Interviewer: The site on Fur-regulated basic protein FbpA, from Bacillaceae, poses a mixed chemical problem. Its helices put greasy side chains beside polar ones, and a loop sets acids next to an arginine. An antibody Fv has to cover that surface while compensating polar groups for the water they lose.

The target is: MNLSPTRLTAGVEERRQHLIHKLWTMGYSEDRVGKQTEDMTLTELEQIHINLKCKFSSQMEVNLED

The starting Fv is: VH: QVQLVESGGGVVRPGRSLRLSCAASGFTFSGKNMNWVRQAPGKGLEWVAYIGADGSQKYYRDSVKGRFTISRDDSKNTLYLQMNSLRTEDTAVYYCARTAILFEPSGTISMEMDVWGLGTTVTVSS VL: DIVMTQSPLSLSVTPGEPASISCRSSQSLQLSDGSSDLDWYLQKPGHSPQLLIYLASNRASGVPDRFSGSGSGTEYTLKISRVEAEDVGVYYCMQNRHSPYTFGQGTKLEIK

Folding the sequences together gives this model.
Amino acid sequence: MNLSPTRLTAGVEERRQHLIHKLWTMGYSEDRVGKQTEDMTLTELEQIHINLKCKFSSQMEVNLED
Amino acid sequence: QVQLVESGGGVVRPGRSLRLSCAASGFTFSGKNMNWVRQAPGKGLEWVAYIGADGSQKYYRDSVKGRFTISRDDSKNTLYLQMNSLRTEDTAVYYCARTAILFEPSGTISMEMDVWGLGTTVTVSS
Amino acid sequence: DIVMTQSPLSLSVTPGEPASISCRSSQSLQLSDGSSDLDWYLQKPGHSPQLLIYLASNRASGVPDRFSGSGSGTEYTLKISRVEAEDVGVYYCMQNRHSPYTFGQGTKLEIK
Repeated sequence: MNLSPTRLTAGVEERRQHLIHKLWTMGYSEDRVGKQTEDMTLTELEQIHINLKCKFSSQMEVNLED
Repeated sequence: QVQLVESGGGVVRPGRSLRLSCAASGFTFSGKNMNWVRQAPGKGLEWVAYIGADGSQKYYRDSVKGRFTISRDDSKNTLYLQMNSLRTEDTAVYYCARTAILFEPSGTISMEMDVWGLGTTVTVSS
Repeated sequence: DIVMTQSPLSLSVTPGEPASISCRSSQSLQLSDGSSDLDWYLQKPGHSPQLLIYLASNRASGVPDRFSGSGSGTEYTLKISRVEAEDVGVYYCMQNRHSPYTFGQGTKLEIK
């Protein structure tokens, strides 16, 4: 039995909205050519989020070791 | 057109306070990380403070910690710098600057200051 | 704090000739992916700073291709292939690898 398209879409959209908000709190809302996070796929948002978390871990938390 | 305009500078005596404002236009101010950078007369650029997009992360250079407070009001598209206990060495032109956080095709994240304001002059003298 | 050291501090160039500005950091600015958290800014006389180069080698939007950046680790270079009159001003390198973010002392470029 397959999940209905409406259920799958709602789950994807909920996760997308969470990541859009999370990326906003990290200061990211668009790519270099102006594509907004609202127009990105879940896969794109997940990869961006992972990369930003890694970047901030190497920069901001290291500030305390100075 | 993207623009940042600072205001609130002036001439004050040591120990007094000033509040700088930076009005943003031409872009979505909420969700952007912001900086204050200053330049003493005849000197180079000096980073002062940073505020994260949601206002919760704030960082300061050591010489201003405890005296300066960076803040933002996203409903007014405005960045602030409250400067208390001003000293003569705080004399400078103060710029606000937006941090661009962008994803390069290679996967690298850039964090450049891509938009700078016009500057506002603070003079602290006895 | 990461100390950024520029050389030369002043440069006088005949129009049409190349210019080169060095920037050395007291610690590596490279991340694990090989990129470098080094930017270049130009402050023209009477103006606020403007971004030229980000991540050591990428030109910002609207920056002419006669500007180029290179380097890795602790040593970075900004080159102007043919200097024009509009290029006068003070050039700053800046690191954003570790807070506090720090600038070089600046290199003043003038036309002979």

How do they meet?

Designer: The third VH loop lies against target Y28, R32 and the helix around L52, while VL reaches R32, K55 and the stretch from Q59 onward. Numbering is sequential along each chain; binder residues carry VH or VL, and the rest are the target's. All structures and binding effects here are computed, not measured, and may be mistaken.

Interviewer: Take the start as our working design. What do N to P at VH position 33 and M to I at VH position 111 do to the strength of the complex?

Designer: Nothing notable is predicted. Proline gives up a hydrogen bond to the M26 backbone and rests against G27. Isoleucine keeps methionine's contacts with K55 and F56, suggesting either hydrophobic side chain can serve, though VH I101 leaves Y28.

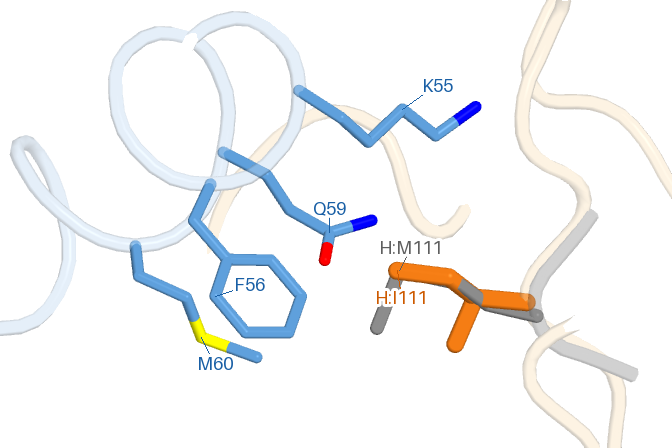
M to I at VH position 111 near target K55 and F56, with the old side chain gray, the new orange and target residues blue. Only one of the repeated predictions is pictured each time, with dashes for its possible hydrogen bonds; the text counts only contacts that most of the models share.

Interviewer: What verdict would you give I to W at VH position 101 with I to Y at VH position 109?

Designer: Unfavourable; predicted binding falls sharply. VH I101 originally fits against G27, Y28 and F56, and VH I109 against N51, L52 and K55. The mutant cannot be placed reliably. One or both rings may be too bulky.

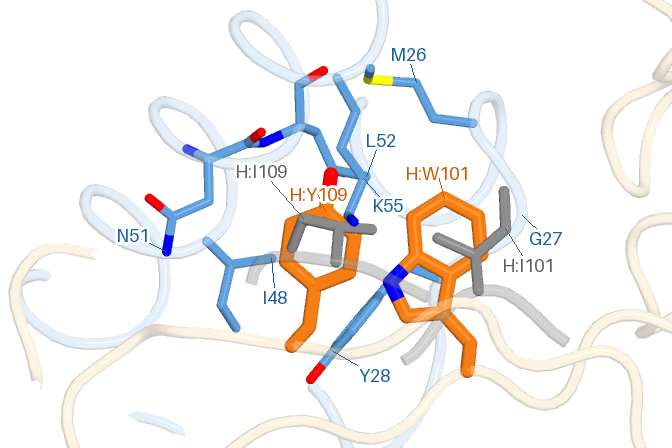
I to W at VH position 101 and I to Y at VH position 109, with target Y28, L52 and K55.

Interviewer: If the working design acquires N to D at VH position 33 and Y to R at VL position 54, which way does binding move?

Designer: Probably nowhere; the prediction is flat. Aspartate loses the hydrogen bond to M26. Arginine still lies against R32, but replaces tyrosine's hydrogen bond with a nearby like charge. These contacts don't explain why there is no penalty.

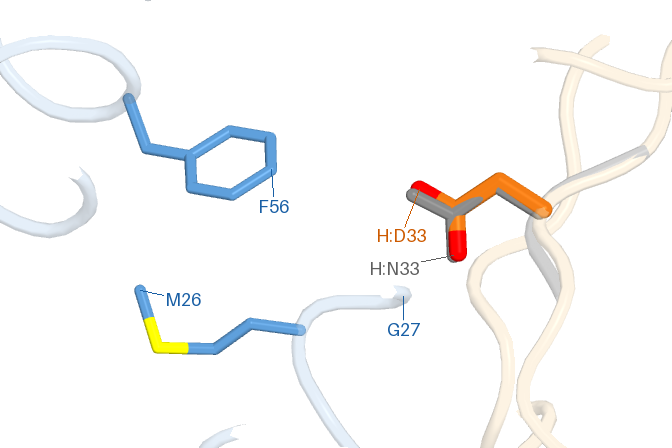
N to D at VH position 33, with target M26, G27 and F56.

Interviewer: Does the mutant with L to N at VL position 55 and S to G at VL position 99 outperform the working design?

Designer: No, predicted performance is on par. The first swap removes only a glancing contact with K55, and the second loosens contact with N63. Elsewhere, polar bonds to R32 disappear without evident cost.

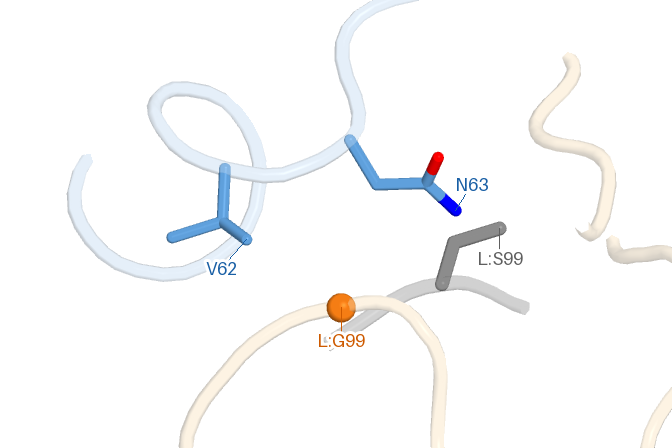
S to G at VL position 99, with target V62 and N63.

Interviewer: Predict the consequence of K to S at VH position 32 with Y to L at VL position 101.

Designer: Weaker engagement is expected. The original lysine only grazes S29, and the tyrosine M60. With no dependable structure for the mutant, such light contacts leave the drop unexplained.

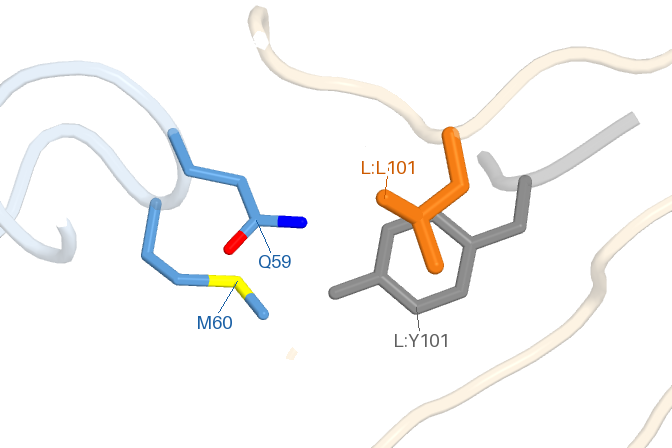
Y to L at VL position 101, with target Q59 and M60.

Interviewer: How do S to M at VH position 30 and Y to E at VL position 54 affect the complex?

Designer: Its computed strength hardly changes. Methionine settles against W24, and glutamate replaces tyrosine's contacts with a salt bridge to R32. However, VH S110 and VH E112 lose their bonds to that arginine, so gains and losses may cancel.

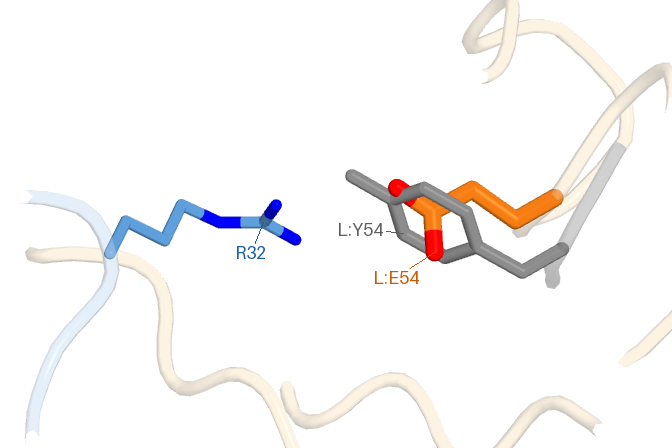
Y to E at VL position 54, with target R32.

Interviewer: Your verdict on N to R at VH position 33 with D to Y at VL position 37?

Designer: Unfavourable; modelled binding goes down. The asparagine bonds to the M26 backbone, and the aspartate pairs with K55. The mutant's placement is uncertain, but crowding by arginine or losing that salt bridge could be responsible.

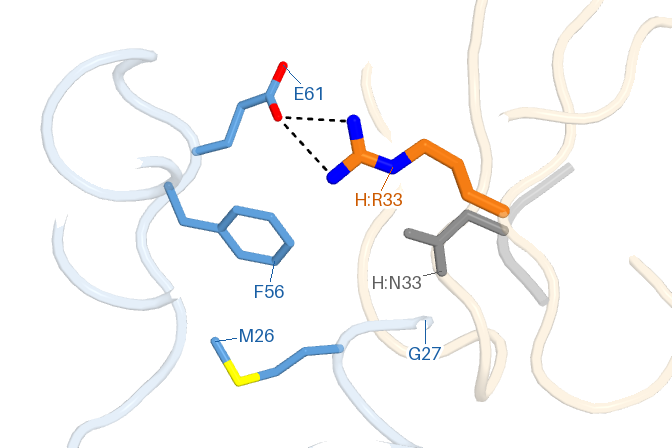
N to R at VH position 33, with target M26, G27 and F56.

Interviewer: Suppose we make only A to T at VH position 53. Where does binding go?

Designer: Downward, the prediction says. Alanine sits against T25, and no trustworthy arrangement emerges with threonine. Its branched side chain may need more room than that spot offers.

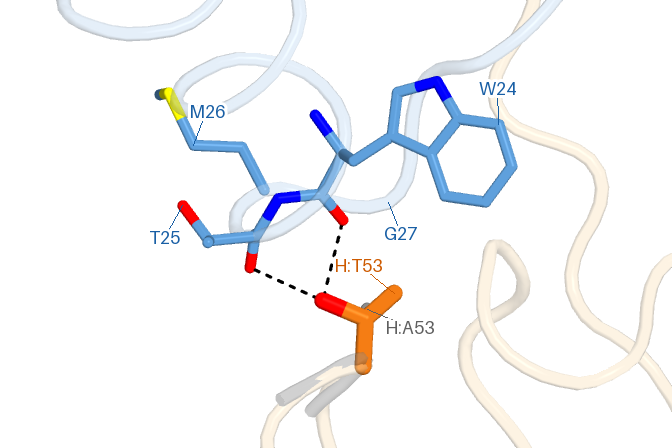
A to T at VH position 53, with target W24, T25 and M26.

Interviewer: Is it correct that D to E at VH position 54 with Y to W at VL position 101 beats the working design?

Designer: No, they are predicted to bind about equally. Glutamate loosens aspartate's contact with T25, while tryptophan leans on M60, which tyrosine only brushes. One change may offset the other. The start remains our working design.

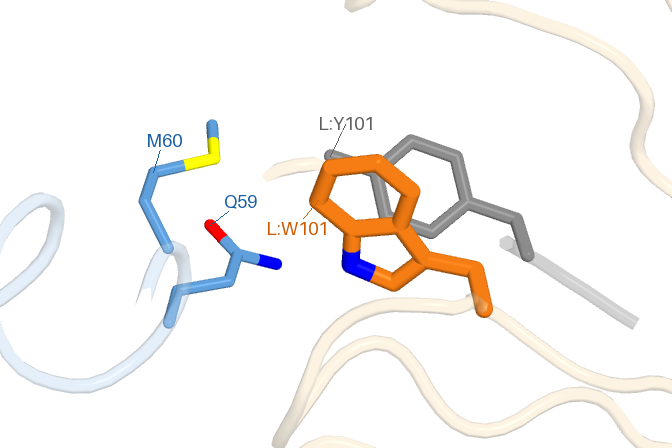
Y to W at VL position 101, with target Q59 and M60.

Interviewer: What follows for engagement from L to F at VH position 102?

Designer: Much stronger engagement is predicted. Leucine contacts only R32, whereas phenylalanine spreads across E30, D31 and R32, and neighbouring VH F103 gains Q47. A broad, flat ring probably covers this loop better, and aromatic faces generally suit arginine. This mutant becomes the working design.

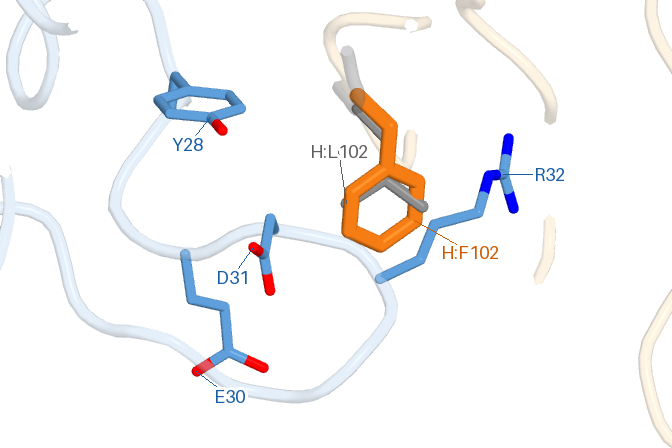
L to F at VH position 102, with target E30, D31 and R32.

Interviewer: What do F to W at VH position 102 and F to L at VH position 103 do to the complex?

Designer: They are predicted to weaken it. Tryptophan covers the same loop residues, but leucine keeps only N51, letting go of Y28, Q47 and I48. That points toward the leucine, though neither swap is isolated.

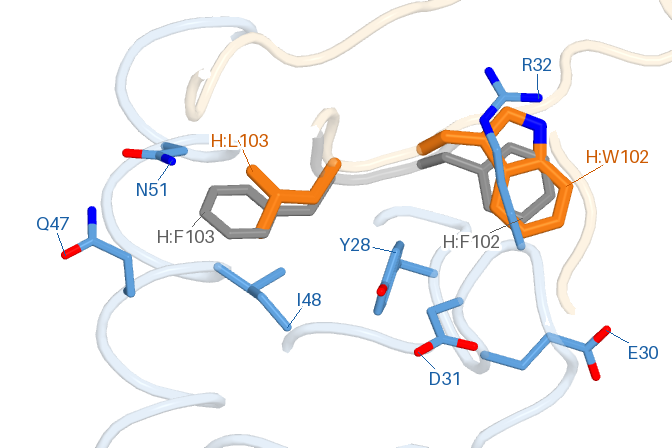
F to W at VH position 102 and F to L at VH position 103, with target Y28, R32 and N51.

Interviewer: How would you judge F to E at VH position 102?

Designer: Very unfavourably; computed binding drops a long way. Glutamate touches R32 and hydrogen-bonds to its backbone, but gives up E30 and D31. Those acids may repel it, compounding the loss of the ring's coverage.

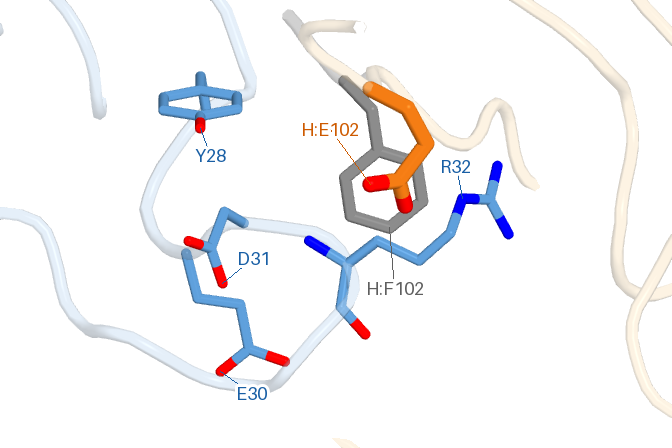
F to E at VH position 102, with target E30, D31 and R32.

Interviewer: And if the working design takes F to D at VH position 102?

Designer: Binding is expected to move down. Aspartate forms a salt bridge with R32, which may explain why it suffers less than glutamate. It too loses E30 and D31, so charge pairing seems a poor substitute for covering the loop.

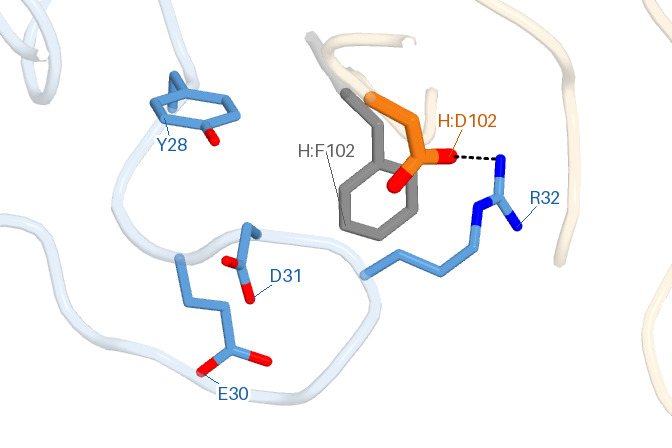
F to D at VH position 102, with target E30, D31 and R32.

Interviewer: Does G to Q at VH position 52 with S to F at VL position 99 outperform the working design?

Designer: Yes, it is predicted to bind better. Where glycine has no lasting contact, glutamine bonds to the T25 backbone and lies against M26 and F56. Where serine skims Q59, phenylalanine rests on it, with a hydrogen bond between their backbones. VH D54 also gains a backbone bond to T25 as VH A53 loses that residue, and VH T28 meets W24. Either swap may be responsible, and both carry forward.

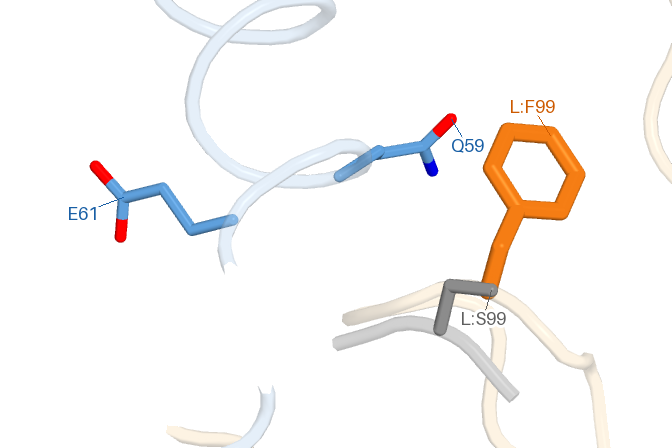
S to F at VL position 99, with target Q59 and E61.

Interviewer: Predict the effect of G to I at VH position 107 with S to N at VH position 110.

Designer: Far weaker engagement is expected. Isoleucine loses glycine's light touch on N51, and asparagine abandons serine's hydrogen bond to R32, merely brushing K55. The loop may need small residues here to hold its shape.

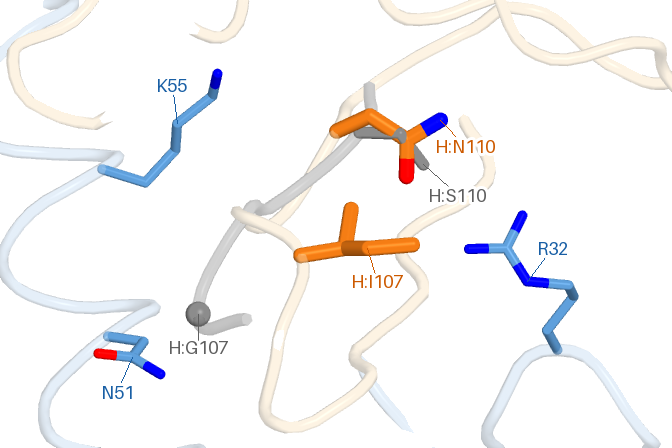
G to I at VH position 107 and S to N at VH position 110, with target R32, N51 and K55.

Interviewer: What happens to the complex with F to Y at VL position 99 and Y to R at VL position 101?

Designer: Its predicted strength stays about level. The new tyrosine preserves phenylalanine's packing and backbone bond with Q59. Arginine loses the old tyrosine's hydrogen bond and close fit to Q59, which appear dispensable here. The working design stands.

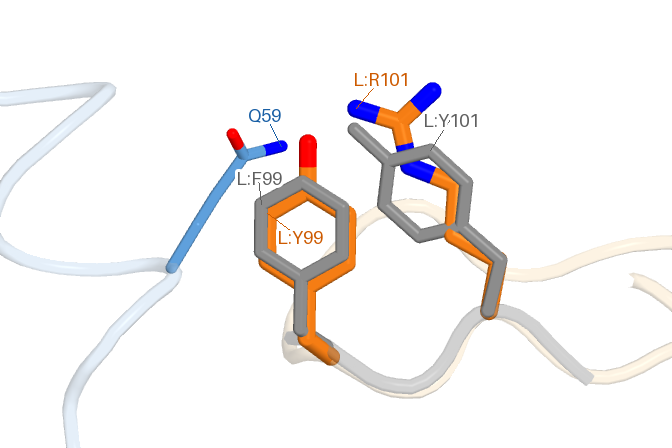
F to Y at VL position 99 and Y to R at VL position 101, with target Q59.

Interviewer: What is the verdict on G to H at VH position 31 with F to M at VH position 103?

Designer: Favourable; predicted binding goes up. Histidine lies against W24 and S29, a region glycine only skims, while VH T28 leaves W24. Methionine loses Y28 but retains Q47, I48 and N51, and VH G107 regains a backbone bond to N51. A flexible chain may follow this helix better than branched leucine, though the credit cannot be divided between the swaps. Both join the working design.

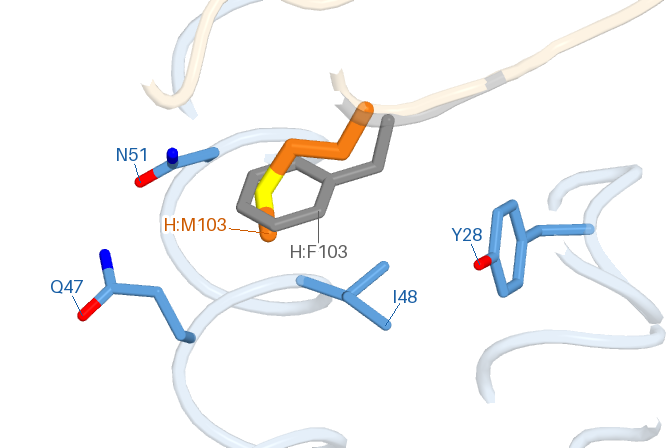
F to M at VH position 103, with target Y28, Q47, I48 and N51.

Interviewer: If it acquires I to R at VH position 109 and Y to Q at VL position 54, which way does binding move?

Designer: Steeply downward, in the prediction. Arginine still touches N51, L52 and K55 but loses the backbone bond to K55, and glutamine scarcely reaches tyrosine's partner R32. Contacts with T25, E30 and Q47 slip too. Other mutants tolerate swaps at VL position 54, so I suspect the positive charge beside K55.

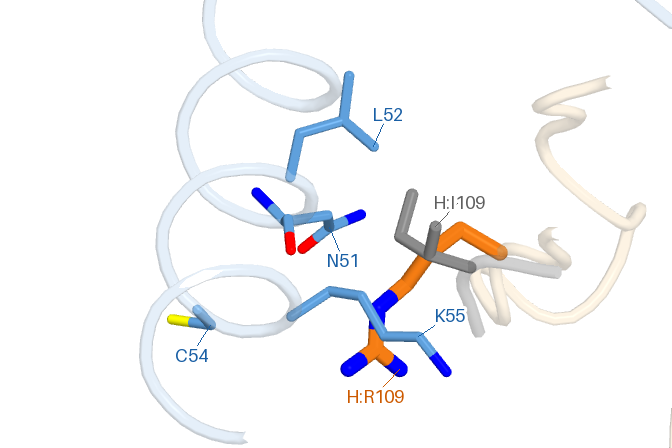
I to R at VH position 109, with target N51, L52 and K55.

Interviewer: Which design ranks best overall?

Designer: The one combining G to H at position 31, G to Q at position 52, L to F at position 102 and F to M at position 103 in VH with S to F at position 99 in VL. It is predicted to bind far better than the start, with a confidently modelled interface.

Its sequence is: VH: QVQLVESGGGVVRPGRSLRLSCAASGFTFSHKNMNWVRQAPGKGLEWVAYIQADGSQKYYRDSVKGRFTISRDDSKNTLYLQMNSLRTEDTAVYYCARTAIFMEPSGTISMEMDVWGLGTTVTVSS VL: DIVMTQSPLSLSVTPGEPASISCRSSQSLQLSDGSSDLDWYLQKPGHSPQLLIYLASNRASGVPDRFSGSGSGTEYTLKISRVEAEDVGVYYCMQNRHFPYTFGQGTKLEIK

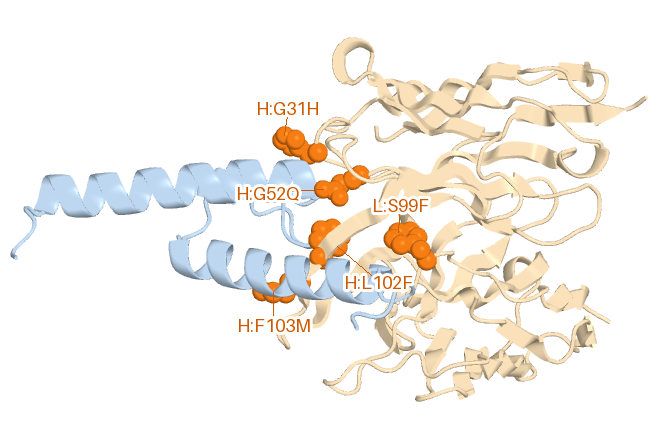
The final complex, with the target pale blue, the binder pale orange and side chains that differ from the start as orange spheres.

Interviewer: So what does this target want from a binder?

Designer: The predictions most clearly favour phenylalanine at VH position 102, covering E30 through R32. Around it, they favour isoleucines at VH positions 101 and 109, and methionine or phenylalanine at VH position 103 to reach Q47 and I48. The best design also keeps VH G107 and VH S110 small, and meets R32 with VH E104 and VH E112, and K55 with VL D37.

On evidence from paired swaps, they favour histidine at VH position 31 against W24, glutamine at VH position 52 bonding to the T25 backbone, and an aromatic ring at VL position 99 against Q59.

They disfavour acids at VH position 102, despite the nearby arginine, and threonine in place of VH A53. With less certainty about the individual culprit, they also warn against large rings at VH positions 101 and 109, positive charge at VH position 109, and added bulk at VH positions 107 and 110.